User: The target is YlxR domain-containing protein from Corynebacterium.

Target sequence: MSEGTCTSVPSQGPVRTCIASRRTLPVQRLLRCVAVRDGDGADATVRVVPDPRRRLPGRGAWITPTVEAYETAVQRRAFARALHVPADADTQLVLEHIGAAKEKETDY

Starting minibinder: SNYYYLLRRVRRTIRRLKRAVKNRDYEEARNYALLLQRYLQQTKSERIADIIMEALQDYQDYVYDKLEQ

Every structure and outcome here is a computed prediction, not a laboratory measurement.

If we introduce D50R and E54K, should we expect the binder to improve?

Expert: No, expect a steep decline. On binder helix 3, D50 forms salt bridges with target R22 and R81, while E54 only grazes target R81 and H84. The mutant has no reliable placement. Positive charges facing arginines probably repel, though the edits' effects cannot be separated. The start remains the working design.

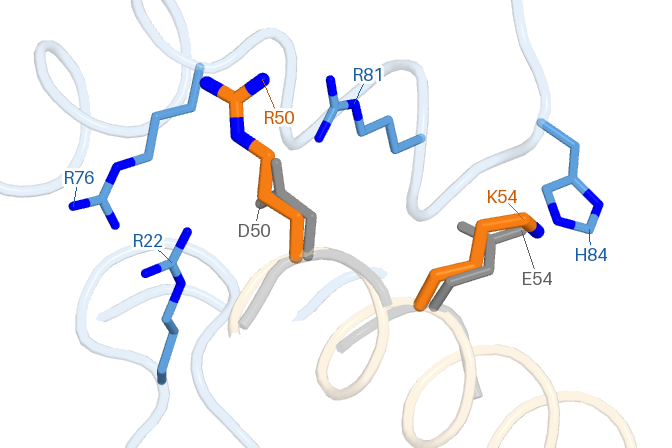
D50R and E54K overlaid on the earlier pose, with old side chains gray, new ones orange, and target R22, R76, R81 and H84 blue. The close-ups each come from a single predicted structure, whose polar contacts are dashed; the text counts only contacts that most of the models share.

User: Predict the consequence of M53A for target engagement.

Expert: Probably much weaker engagement. M53, on binder helix 3, rests against target T17 and R22. With alanine, no convincing complex emerges, suggesting that a methyl group cannot fill the space methionine occupies.

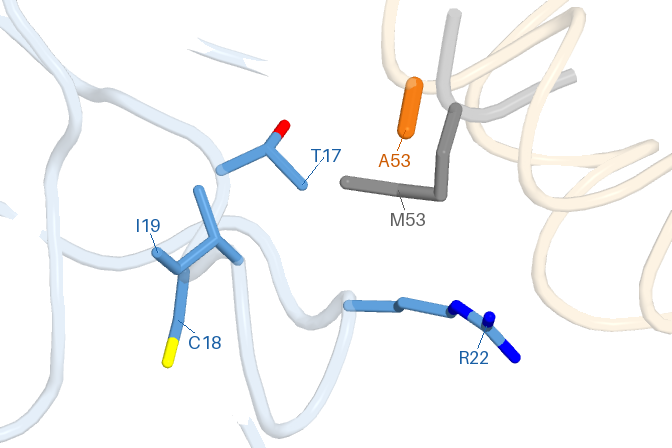
M53A beside target T17, C18, I19 and R22.

User: What happens to binding when the binder carries D58A and Q60I?

Expert: Binding probably deteriorates sharply. Further along helix 3, binder D58 pairs with target R59, and binder Q60 lies against target R16. The mutant cannot be placed with confidence. Two nonpolar replacements plausibly suit this charged surface poorly.

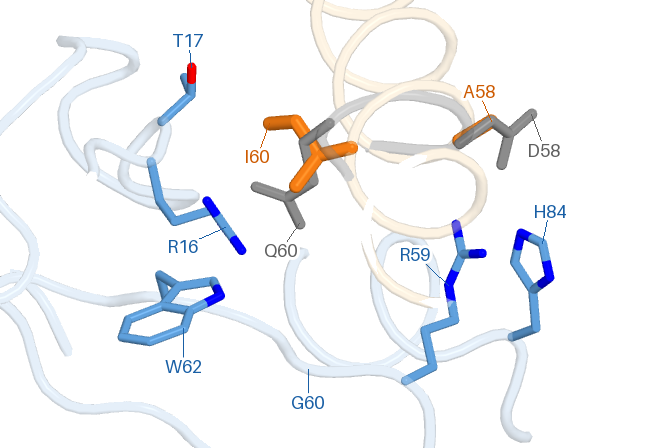
D58A and Q60I overlaid on the earlier pose, near target R16, T17 and R59.

User: If we introduce E46F and Q57L, should we expect an improvement?

Expert: No, expect a decline. Binder E46, on helix 3, forms salt bridges with target R22 and R76, whereas phenylalanine only brushes R22. Leucine keeps Q57's packing against target A82 but cannot make its hydrogen bond to the target T17 backbone. New contacts, from binder Q37 to target T17 and binder E68 to target P14, apparently do not compensate.

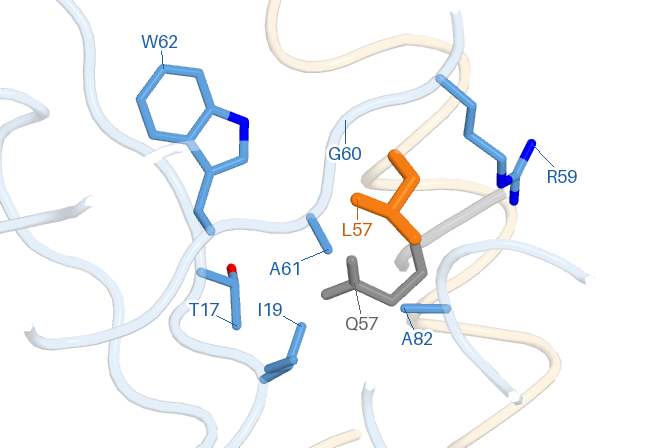
Q57L among target T17, I19, R59 and A82.

User: Predict how M53G affects target engagement.

Expert: Probably far weaker engagement. Glycine removes the side chain that lies against target T17 and R22, and no dependable binding position is found. It may also loosen the helix, but alanine's similar result points to lost packing.

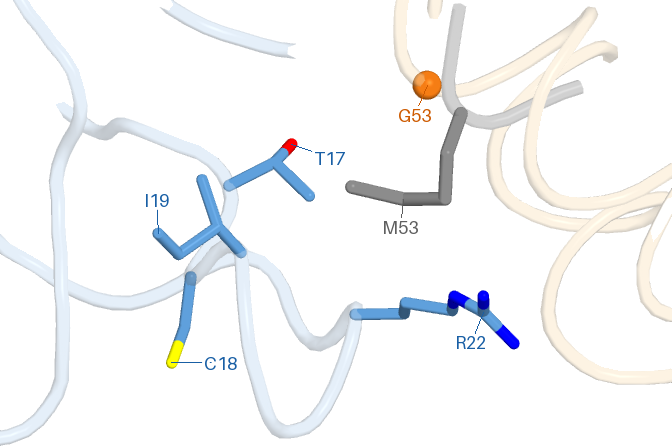
M53G beside target T17, C18, I19 and R22.

User: What happens to binding with E54D?

Expert: Binding probably improves. Glutamate only skims target R81 and H84, while aspartate forms a salt bridge with R81, so the shorter side chain seems to position the charge better. The binder shifts: its Q37 gains a hydrogen bond to target T17 and packing against target T24, while its Q57 loses the bond to the T17 backbone. This mutant becomes the working design.

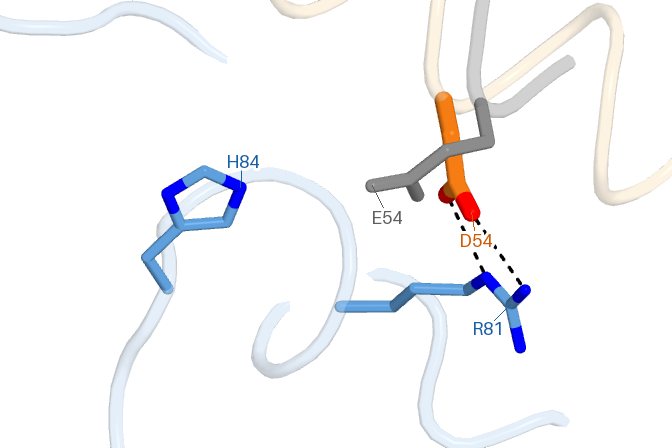
E54D with target R81 and H84.

User: If we add Q57K and Y64K, should the binder improve?

Expert: No, expect a large decline. Binder Q57 sits against target A82, and Y64, in the loop after helix 3, against target V15 and R16. The mutant's placement is uncertain. The lysines probably bring unwelcome positive charge to an arginine-rich surface, and the aromatic ring is lost too.

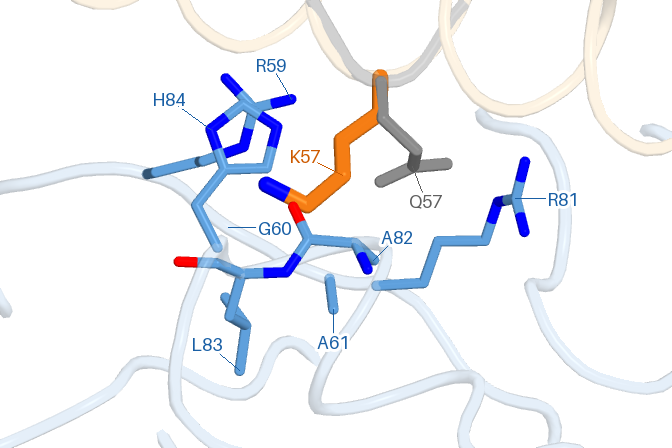
Q57K overlaid on the earlier pose, near target R59, R81 and A82.

User: Predict the consequence of L40Q and D54Y for engagement.

Expert: Probably much weaker engagement. L40, on binder helix 2, presses against target R22, which glutamine hardly reaches. Tyrosine trades D54's salt bridge with target R81 for packing against target A78, R81 and A82. Binder Q57 and D58 gain hydrogen bonds, but binder Q37 and D50 lose contacts. The added packing apparently cannot offset losing both the leucine and the charge pair.

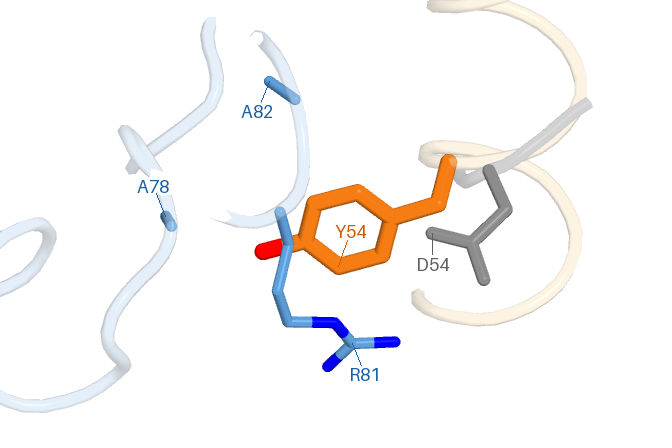
D54Y with target A78, R81 and A82.

User: What happens when the binder carries D58E and Q60N?

Expert: Binding probably deteriorates. Binder D58's salt bridge with target R59 fades to a glancing contact with glutamate. Asparagine still lies against target R16 but lacks the hydrogen bond that Q60 makes to the target T17 backbone in the working design. Both edits preserve the chemistry, so side-chain length seems to matter.

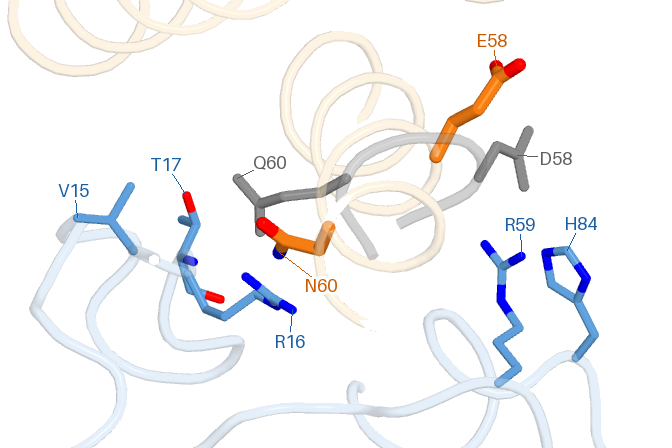
D58E and Q60N near target R16, T17 and R59.

User: If we introduce L40A and L56Y, should we expect better binding?

Expert: No, expect a steep drop. Binder L40 rests against target R22, and binder L56, on helix 3, against target T17. No trustworthy arrangement emerges for the mutant. Alanine may leave a gap, tyrosine may crowd the interface, or both.

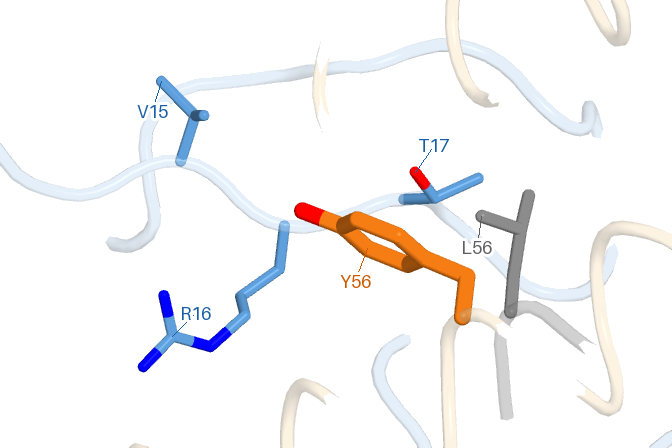
L56Y beside target V15, R16 and T17.

User: Predict the effect of Q60T and D61W on engagement.

Expert: Probably far weaker engagement. Threonine loses Q60's hydrogen bond to the target T17 backbone and only grazes target V15 and R16. Tryptophan lies against R16 but gives up D61's salt bridge to it. Binder D54 gains a hydrogen bond to target H84, yet the bridges from binder D50 and D54 to target R22 and R81 disappear, suggesting that the disturbance spreads along helix 3.

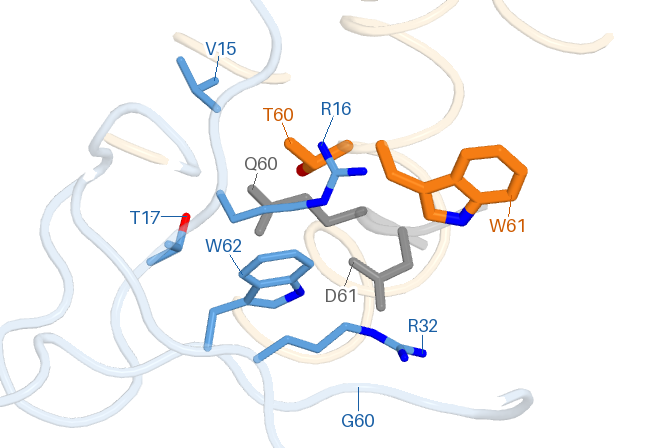
Q60T and D61W near target V15, R16, T17 and W62.

User: What happens to binding with D54S?

Expert: Binding probably weakens. The salt bridge to target R81 disappears, and serine finds no lasting contact. Binder A49 and D50 also lose their packing against target R22 and R81, respectively. This single edit suggests that being short is not enough here without the negative charge.

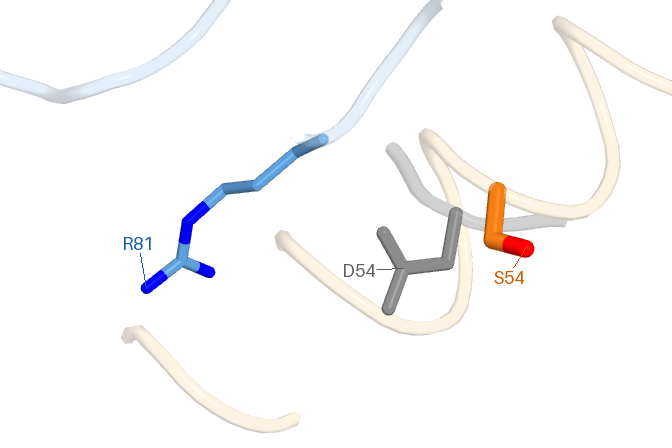
D54S with target R81.

User: If we introduce L40H, should the binder improve?

Expert: No, expect a large decline. Leucine lies against target R22, whereas the histidine mutant has no reliable placement. A flat, polar ring probably fits the arginine's hydrocarbon stem less well than leucine does.

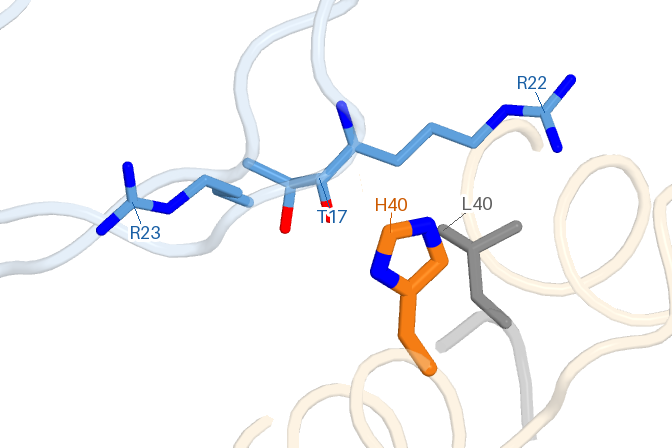
L40H near target T17, R22 and R23.

User: Predict the consequence of D58I for engagement.

Expert: Probably weaker engagement. Isoleucine loses the salt bridge with target R59 and makes no stable contact. Binder Q41 and Q57 pick up contacts, but binder Q37, D61 and Y64 lose theirs with target T17, R16 and V15, respectively. Together with the alanine and glutamate mutants, this suggests a preference for aspartate.

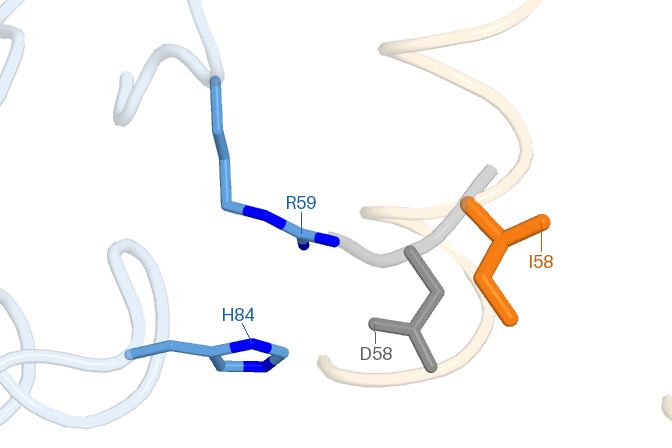
D58I with target R59 and H84.

User: What happens when the binder carries E46D and Q57H?

Expert: Binding probably deteriorates. Aspartate keeps E46's salt bridge with target R22, and histidine keeps Q57's packing against target A82. The only loss is binder Q37's hydrogen bond to target T17, so the contacts explain little and single out neither edit.

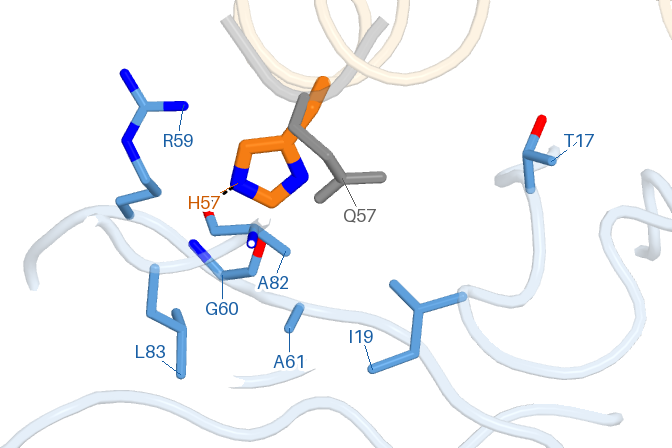
Q57H among target T17, R59, G60 and A82.

User: If we introduce Q57M and Q60E, should we expect an improvement?

Expert: Yes, improvement is expected. Methionine retains the packing against target A82 and also reaches target T17. Glutamate keeps Q60's contacts with target R16 and the T17 backbone, adding packing and further hydrogen bonding with T17. Binder Q41 also bonds to the target R22 backbone. A closer fit around T17 may explain the gain, and both edits join E54D in the working design.

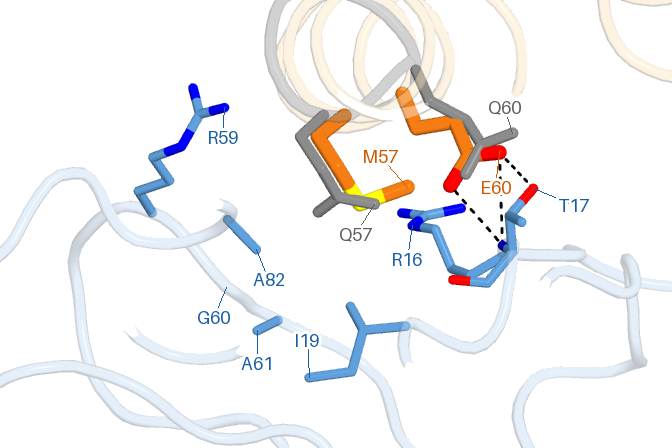
Q57M and Q60E near target R16, T17 and A82.

User: Predict how Q37R and A49R affect engagement.

Expert: Probably much weaker engagement. Q37, on binder helix 2, hydrogen-bonds to target T24 and the target R22 backbone, while binder A49, on helix 3, nestles against R22. The mutant cannot be positioned with confidence. Bulky, positive side chains plausibly crowd and repel that arginine.

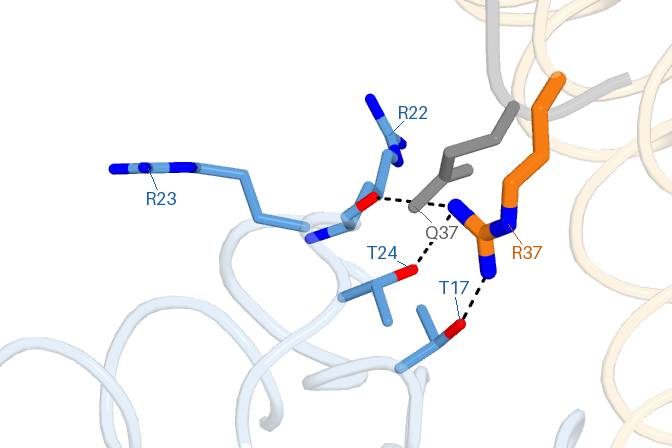
Q37R beside target T17, R22, R23 and T24.

User: What happens to binding with M57H and D65E?

Expert: Binding probably improves. Histidine gives up methionine's contact with target T17 but keeps target A82, lies against target R59, and hydrogen-bonds to R59 and the target G60 backbone. In the binder's loop, glutamate exchanges D65's salt bridge with target R16 for a backbone hydrogen bond to it and packing against target G13 and P14.

The binder shifts: its E60 leaves target T17 and forms a salt bridge with R16, its D50 pairs with target R81, and its L67 meets P14. This broader contact may account for the gain, though neither edit can be credited alone. Both enter the working design.

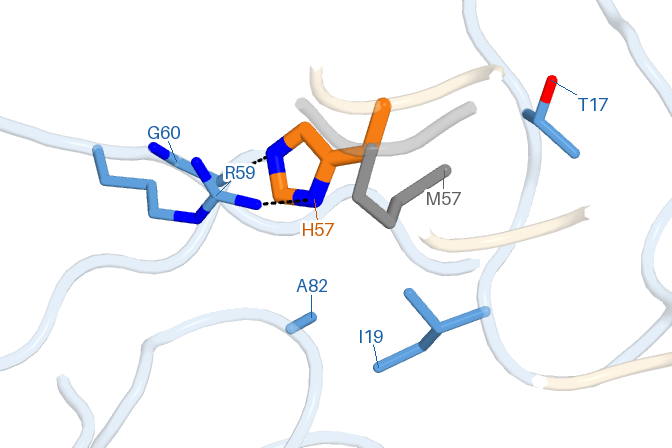
M57H among target T17, I19, R59, G60 and A82.

User: Which design is best overall?

Expert: The working design carrying E54D, Q57H, Q60E and D65E, which is predicted to bind far better than the start, with a confidently modelled interface.

Its sequence: SNYYYLLRRVRRTIRRLKRAVKNRDYEEARNYALLLQRYLQQTKSERIADIIMDALHDYEDYVYEKLEQ

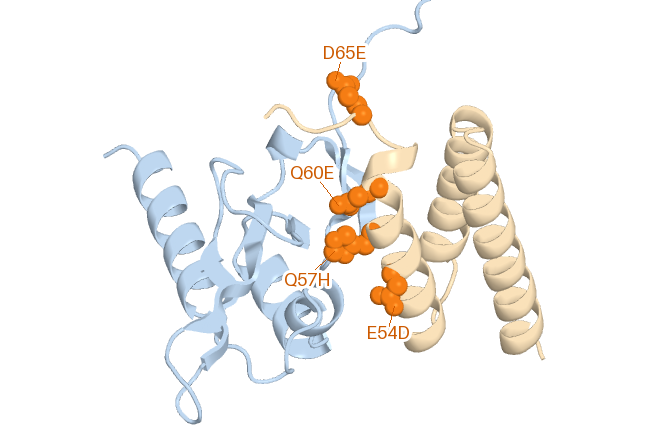
The whole final complex, with the target pale blue, the binder pale orange, and side chains that differ from the start as orange spheres.

User: What does this target want from a binder?

Expert: The predictions favor an acidic helix face matched to the target's arginines. Binder E46 pairs with target R22 and R76, binder D50 and D54 with target R81, binder D58 with target R59, and binder E60 and D61 with target R16. Reach seems to matter as well as charge, with aspartate preferred at 54 and 58.

They also favor nonpolar packing around target R22 from binder L40, a small A49 and a long M53, with binder Q37 and Q41 contacting target T24 and the R22 backbone nearby. In the binder's loop, Y64, E65 and L67 cover target G13 to R16. Binder position 57 suits a side chain that rests against target A82, although context matters: histidine appears in both an improved and a poorer mutant.

The predictions argue against adding lysine or arginine to this face, shrinking binder M53, making binder L40 polar, or trading salt bridges for hydrophobic bulk.